# Designing a minibinder for the ribonuclease P protein

The target was the protein component of ribonuclease P from Elusimicrobiota.

Target sequence: MRAENKKNLSGSLFPENSAGKKFSFTYFERLHIQKDFDKIFKNGLRLENKNIKILVYKRNDGHIIRRLGLITTKRVGAAVIRNRTKRRLREIFRTNKHFLESGLDLIFISKPGTALLDYDSLKKNILGLLKSAELYNPE

Starting binder sequence: DLEEIIDIIMEIIFLLIDLEKELRKRAGSDKEAQMIIRYLEEMRKYLTRILSNLLEMEYYEEGAFGAFEEEQ

Structure prediction before any mutation:
Amino acid sequence: MRAENKKNLSGSLFPENSAGKKFSFTYFERLHIQKDFDKIFKNGLRLENKNIKILVYKRNDGHIIRRLGLITTKRVGAAVIRNRTKRRLREIFRTNKHFLESGLDLIFISKPGTALLDYDSLKKNILGLLKSAELYNPE
Amino acid sequence: DLEEIIDIIMEIIFLLIDLEKELRKRAGSDKEAQMIIRYLEEMRKYLTRILSNLLEMEYYEEGAFGAFEEEQ
Repeated sequence: MRAENKKNLSGSLFPENSAGKKFSFTYFERLHIQKDFDKIFKNGLRLENKNIKILVYKRNDGHIIRRLGLITTKRVGAAVIRNRTKRRLREIFRTNKHFLESGLDLIFISKPGTALLDYDSLKKNILGLLKSAELYNPE
Repeated sequence: DLEEIIDIIMEIIFLLIDLEKELRKRAGSDKEAQMIIRYLEEMRKYLTRILSNLLEMEYYEEGAFGAFEEEQ
């Protein structure tokens, strides 16, 4: 098998089989539909701390896929910082989505703190917020 | 830039949702208040549609530069 780009140590970087697909961020996992955004904004659970706001909506459509939308506000910083922040948020979702409750639509809305934390602190901050709402179970 | 516009639209959407909630608390069966709430809902739906389109444009701009595949 070719799971071994650069040493299979980085299996989470580039998917190579079913396990790699488990951590991918596909077209169907991205929020696209205007009606879904409206439902999430209107009816979603608003989770917030000083570093990030997260909107969470449980679909009841029978599909288990989790979907993500990102909004990086100008308050986060310059374009380079905003793009880095988006990449980090996508990676946190991609690598942890299987521990989330199924059928969730999430929108990560950045705050200045989103860009100021290092990656591991940002990940803990986001997953801790989701865990406190009983939406994230890493076990 | 595009992300500034997205930010502004998002803030307006949240304000409309909060205003709708406040008016619903106070309106009861007042017909004029109910009409105002419906107008606000229509405005929010249009803004949400605009937001979705802008986010799609932002995503395609990222893809045009290959930022997804090349960086990680």

All structures, and all judgments of whether a change strengthened, weakened or preserved binding, came from computation rather than measurement.

## Charged residues of the second helix

The first variant carried Glu62→Asp in the binder's second helix. The glutamate had rested against the target's Lys86 and formed salt bridges with that lysine and with Arg90. Predicted binding was weaker, and the starting sequence remained the working design. The variant could not be placed on the target with confidence, so its contacts were unknown. Aspartate keeps the charge but is shorter by a methylene group, which suggested that reach mattered here.

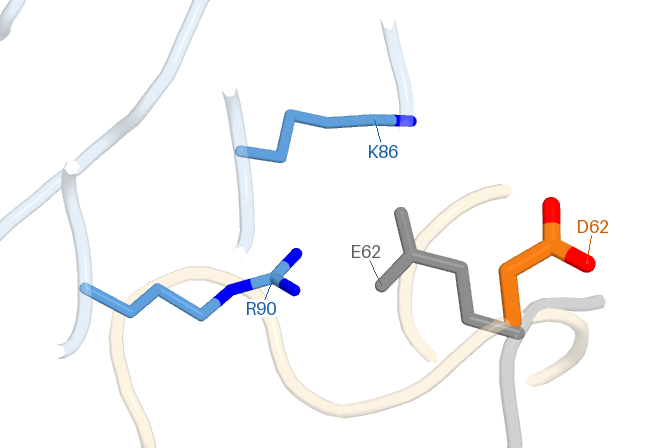
Glu62→Asp laid onto the earlier design's pose, with the old side chain in gray, the new one in orange and the target's Lys86 and Arg90 in blue. Here and below, any dashes link polar atoms that lie close in one sampled model; only those that persist from model to model count as bonds in the text.

Further back along that helix came Lys45→Asn, at a lysine that only grazed the target's Asp38. The calculation disfavored this substitution, and it was dropped. Again there was no reliable pose to inspect. So light a contact explained little, although asparagine's poor fit to helices may have contributed.

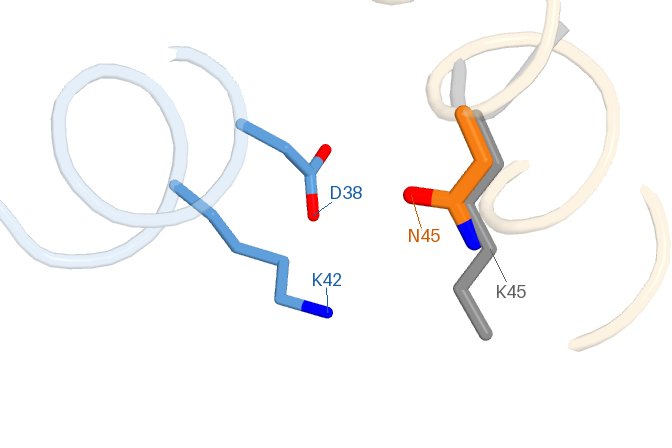
Lys45→Asn, shown with the target's Asp38 and Lys42.

## Around the target's Thr73 and Phe37

In the binder's first helix, Asp7→Glu lengthened a side chain that lay against the target's Thr73. This was expected to enhance affinity greatly, and the variant became the working design. Glu7 kept the Thr73 contact and added a hydrogen bond to the backbone of the target's Lys74. Elsewhere, the binder's Glu3 gained a hydrogen bond to the target's Thr72, and its Phe14 settled against the target's Lys53. The extra length probably brought the carboxylate within reach of the loop backbone, and glutamate's greater preference for helices may also have helped.

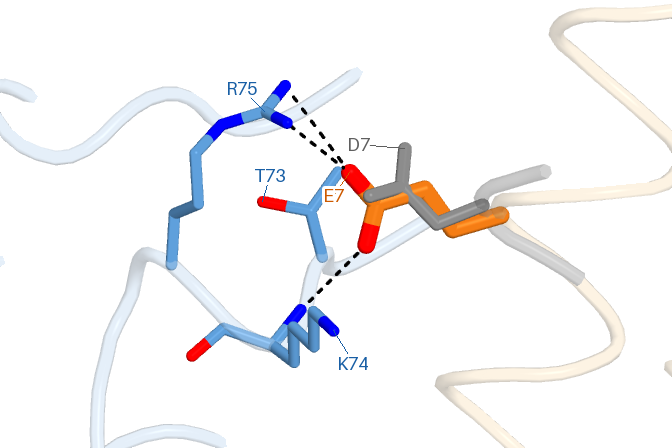
Asp7→Glu beside the target's Thr73, Lys74 and Arg75.

Ser52→Met replaced a small residue of the second helix that sat against the target's Gln34 and Phe37. By the model, this variant was less likely to bind, so serine stayed. Methionine kept those neighbors and also reached the target's His32 and Ile33. However, the binder's Thr48 traded its hydrogen bond to Gln34 for simple packing, and its Arg49 lost touch with Gln34. Although the binder's Glu58 gained a hydrogen bond to the target's Thr72, the long side chain seemed to crowd a closely fitted spot.

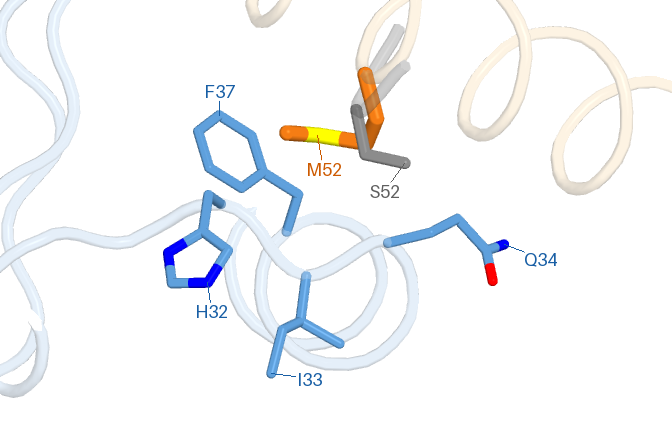
Ser52→Met among the target's His32, Ile33, Gln34 and Phe37.

## The basic rim of the target

The next variant combined Glu3→Asp/Glu56→Lys. The binder's Glu3 had paired with the target's Arg82 and Lys86, leaned on Arg82 and hydrogen-bonded to Thr72, while Glu56 had formed a salt bridge with the target's Arg30. The pair was predicted to be harmful and was set aside. Asp3 retained the salt bridges but lost the hydrogen bond, and Lys56 made no lasting contact. The pose shifted, and the binder's Phe14 left the target's Lys53. Both a shorter acid and a positive charge near arginine were plausible liabilities, but their effects could not be separated.

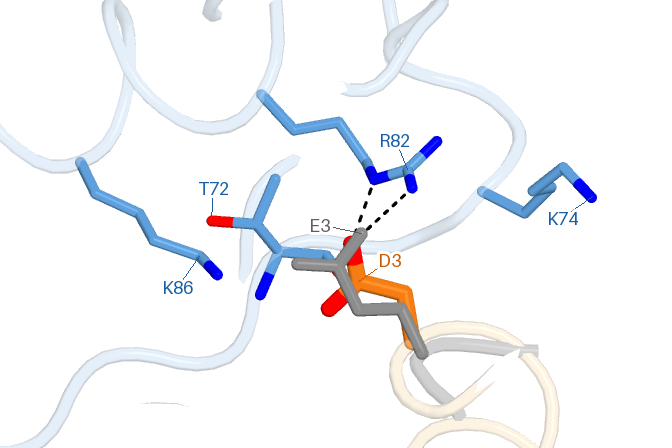
Glu3→Asp, shown with the target's Thr72, Lys74, Arg82 and Lys86.

At the binder's C terminus, Gln72→Glu changed a residue that just brushed the target's Arg87. Predicted binding was essentially unchanged, and the working design kept its glutamine. Glu72 found no stable partner, though the binder's Arg44 now lay against the target's Lys42. A charge on a presumably mobile chain end apparently offered little, even near a basic surface.

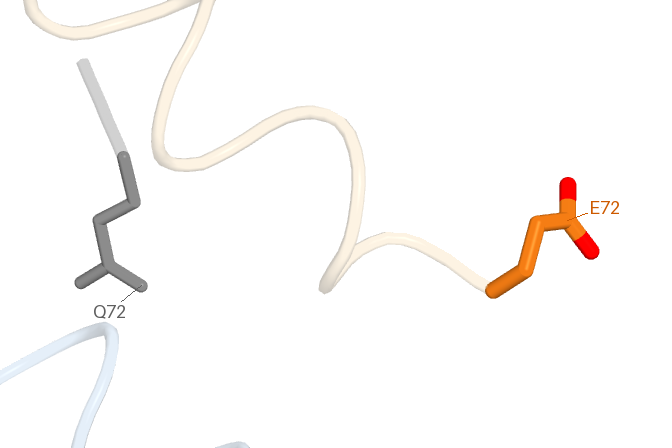
Gln72→Glu with the old binder laid onto the new pose, where no target residue is close enough to be drawn.

Glu62→Asp then returned, this time in the design containing Glu7, where Glu62 formed a salt bridge with the target's Arg90. The substitution was expected to reduce affinity and was not kept. Asp62 paired with the target's Lys86 instead, and the binder's Phe14 lost its contact with the target's Lys53. Together with the first variant, this suggested that the position needed glutamate's length to engage Arg90.

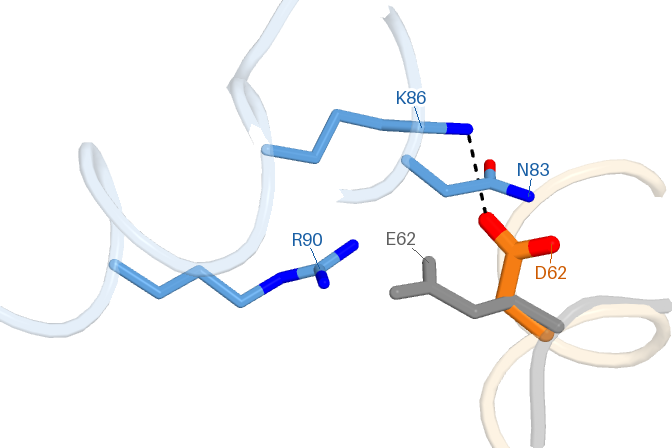
Glu62→Asp near the target's Asn83, Lys86 and Arg90.

## The target helix from Gln34 to Lys42

Thr48→Val/Ser52→Thr altered neighboring turns of the binder's second helix. Thr48 had hydrogen-bonded to the target's Gln34 and touched Asp38, and Ser52 had rested on Gln34 and Phe37. The calculation favored the combination, which became the working design. Val48 gave up the hydrogen bond but packed against Gln34, Phe37 and Asp38, while Thr52 kept the serine's partners. Farther away, the binder's Asp1 lost its salt bridge to the target's Arg82, and Glu3 lost its links to the target's Thr72 and Lys86. Compact, more hydrophobic side chains around the Phe37 ring may have outweighed those losses, though neither substitution could be credited alone.

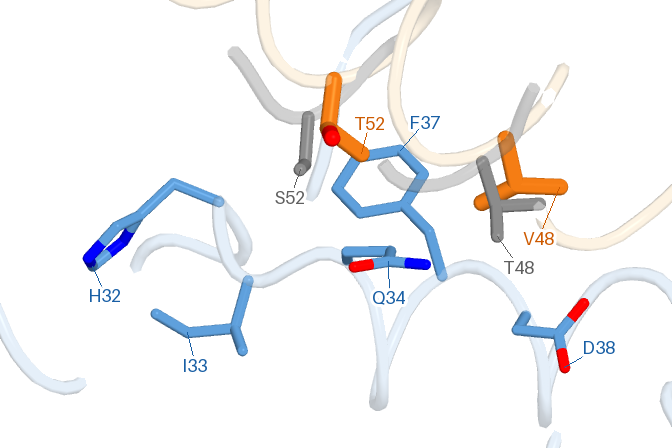
Thr48→Val/Ser52→Thr facing the target's His32, Ile33, Gln34, Phe37 and Asp38.

Thr52→Met followed, replacing the new threonine where it met the target's Gln34 and Phe37. Predicted binding was much weaker, and threonine was retained. Methionine again extended to the target's His32 and Ile33, and this time the pose shifted. The binder's Leu55 came off Phe37, its Glu4 lost a salt bridge to the target's Lys74, and its Glu3 moved from packing on the target's Arg82 to Thr73. The likely reading was that the binder had to move to accommodate the extra bulk.

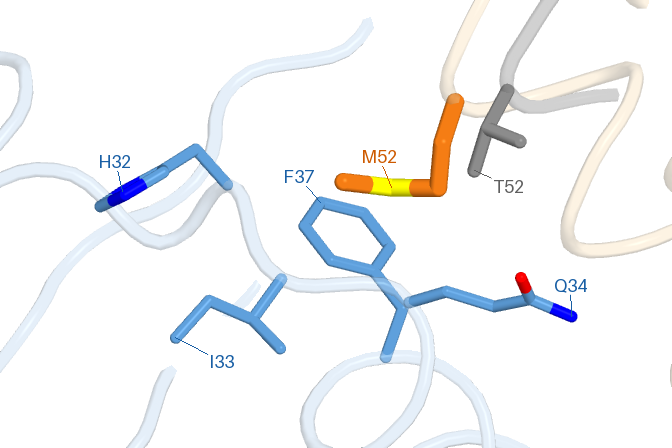
Thr52→Met, shown with the target's His32, Ile33, Gln34 and Phe37.

Glu20→Tyr/Glu41→Ala removed an acid from each binder helix. Glu20 had no consistent contact with the target, whereas Glu41 formed a salt bridge with the target's Lys42. The pair was predicted to be very harmful and was discarded. No dependable pose emerged. Losing the Lys42 partner, or losing negative charge against a basic target, could have been responsible, but so could the bulky new tyrosine.

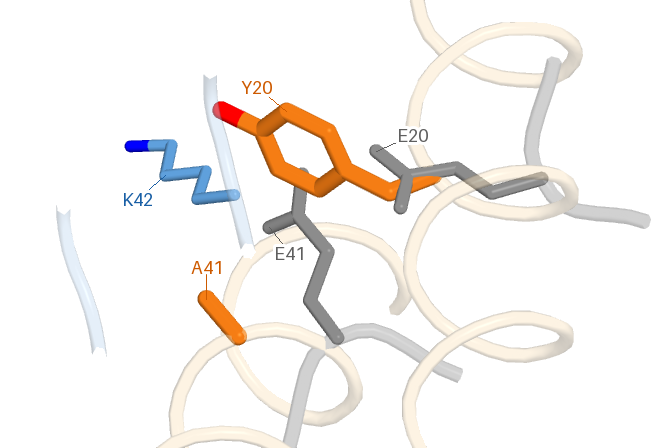
Glu20→Tyr/Glu41→Ala, shown with the target's Lys42.

## The target's Arg30 and Arg46

Tyr59→Glu exchanged a binder ring that lay against the target's Arg30 for an acid. The model rated this variant less likely to bind, so the tyrosine stayed. Glu59 formed a salt bridge with the target's Arg90, but the packing on Arg30 disappeared, as did the contact between the binder's Glu56 and the target's His32. An aromatic ring offers a broad surface to an arginine side chain, and the new ion pair apparently could not replace it.

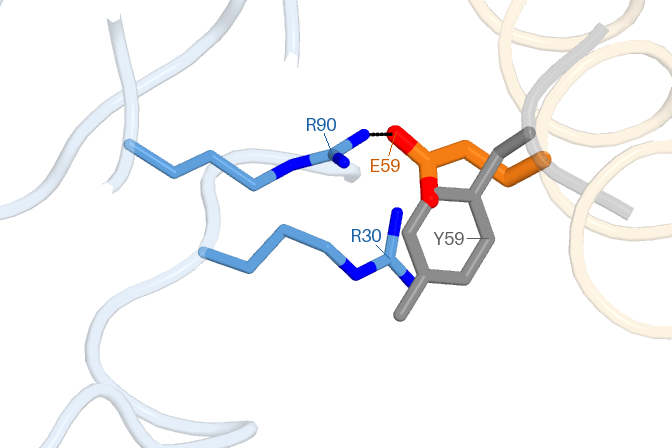
Tyr59→Glu, shown with the target's Arg30 and Arg90.

In the first helix, Asp18→Ser removed the binder's salt-bridge partner for the target's Arg46. The change was predicted to be harmless, but it brought no clear gain and was not carried forward. Ser18 made no persistent contact with the target. The salt bridge probably contributed little, as is common when water competes for exposed charges.

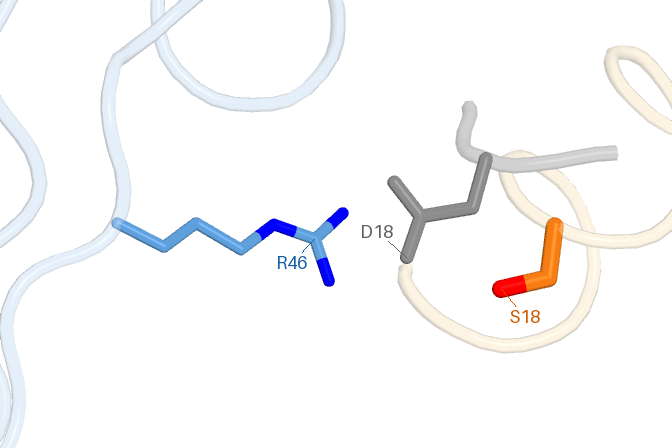
Asp18→Ser next to the target's Arg46.

## Hydrophobic positions and the binder's ends

Ile17→Val trimmed a binder side chain that packed against the target's Phe41. Predicted binding was stronger, and the variant became the working design. Val17 stayed on Phe41 and also touched the target's Lys42, while the binder's Glu4 lost its salt bridge to the target's Lys74. The smaller residue may have let the helix sit more snugly, although the contacts alone did not establish why.

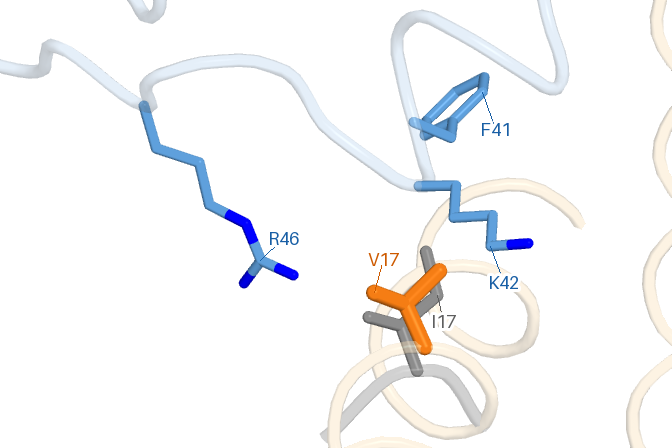
Ile17→Val beside the target's Phe41, Lys42 and Arg46.

Ile6→Ala shortened a residue near the start of the same helix that made only glancing contact with the target's Ile71. This was expected to reduce affinity sharply, and isoleucine was kept. Ala6 had no steady partner on the target, and the binder adopted a different pose. The lost contact seemed too slight to account for this. Ile6 may instead have supported the packing between the binder's own helices.

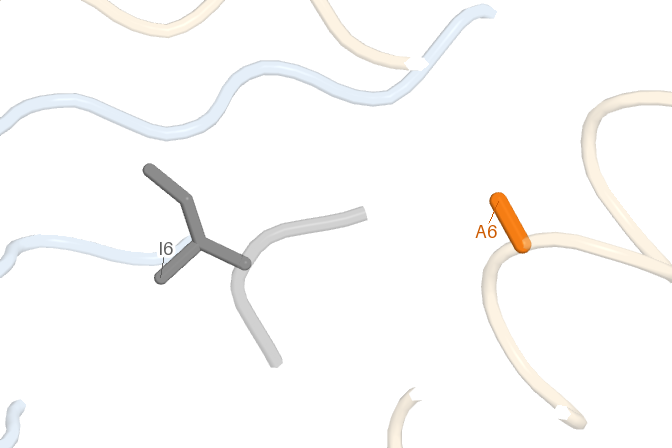
Ile6→Ala with the old binder laid onto the new pose, where no target residue is close enough to be drawn.

Thr52→Met was then tried alongside Val17, with the threonine still resting on the target's Gln34 and Phe37. The calculation strongly disfavored it, leaving the working design as it was. Methionine once more reached the target's His32 and Ile33, and the pose shifted. The binder's Val17 lost the target's Phe41, and its Glu56 lost His32. In every background tested, methionine touched more of the target yet fared worse, consistent with limited room at this position.

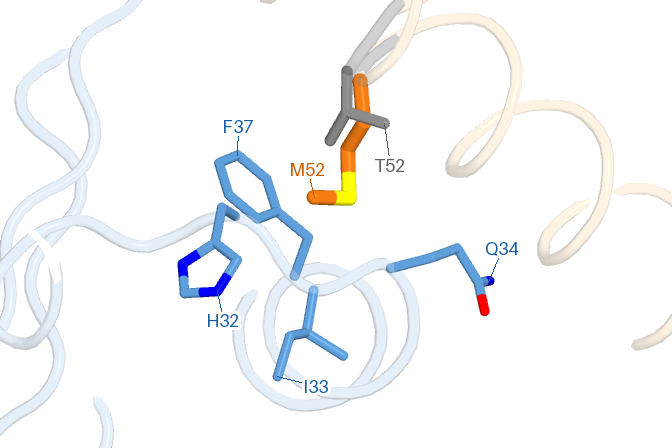
Thr52→Met, drawn with the target's His32, Ile33, Gln34 and Phe37.

Asp1→Ser/Ala67→Leu changed the binder's first residue and a position late in its second helix, neither of which held a steady contact with the target. Predicted binding stayed about the same, and the pair was not adopted. Neither new side chain engaged the target, although the binder's Glu4 regained its salt bridge with the target's Lys74. Both positions appeared to lie outside the binding surface.

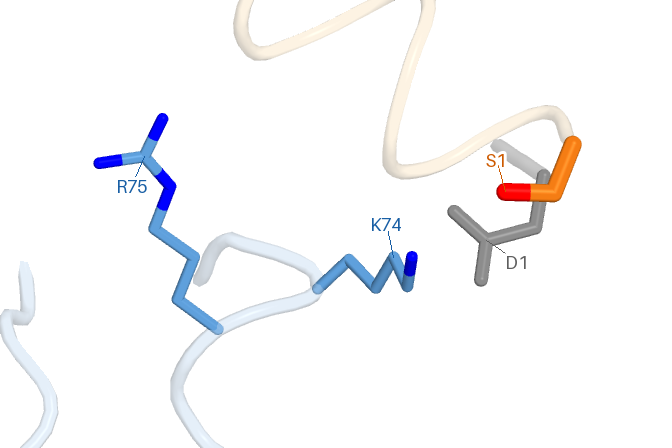
Asp1→Ser, shown with the target's Lys74 and Arg75.

## The interface as a whole

The best design overall carried Asp7→Glu/Ile17→Val/Thr48→Val/Ser52→Thr. Its interface was modelled with confidence, and its predicted binding was far stronger than that of the starting design.

Final binder sequence: DLEEIIEIIMEIIFLLVDLEKELRKRAGSDKEAQMIIRYLEEMRKYLVRILTNLLEMEYYEEGAFGAFEEEQ

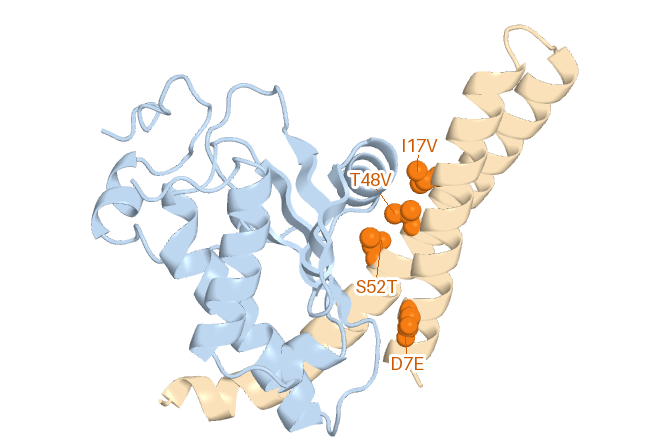
The final complex, with the target in pale blue, the binder in pale orange and the side chains that differ from the start as orange spheres.

The predictions favored a closely fitted hydrophobic center. The binder's Met10, Ile13, Phe14 and Leu51 packed on the target's Phe41, with Met10 and Phe14 also reaching its Ile109, while the binder's Leu55 lay on the target's Phe37 and Ile71. These binder positions were never varied, so their importance was inferred from the structures. Around them, the model preferred compact branched side chains: Val17 against the target's Phe41, and Val48 together with Thr52 against its Gln34 and Phe37.

At the edges, the calculation favored acids with enough reach, especially the binder's Glu7 at the target's Thr73 loop and Glu62 at its Lys86 and Arg90. It also preferred tyrosine to glutamate at binder position 59, against the target's Arg30. The binder's Glu3, Glu56 and Glu58 paired with the target's Arg82, Arg30 and Lys86, respectively, whereas Asp18 and the chain ends tolerated the changes tried.

The predictions argued against methionine at binder position 52, aspartate at 62, asparagine at 45 and alanine at 6. They also disfavored the paired substitutions that altered the acids at 3 and 56 or removed those at 20 and 41. Overall, they favored small, well-fitting side chains beside the target's phenylalanines and long acidic ones along its basic rim.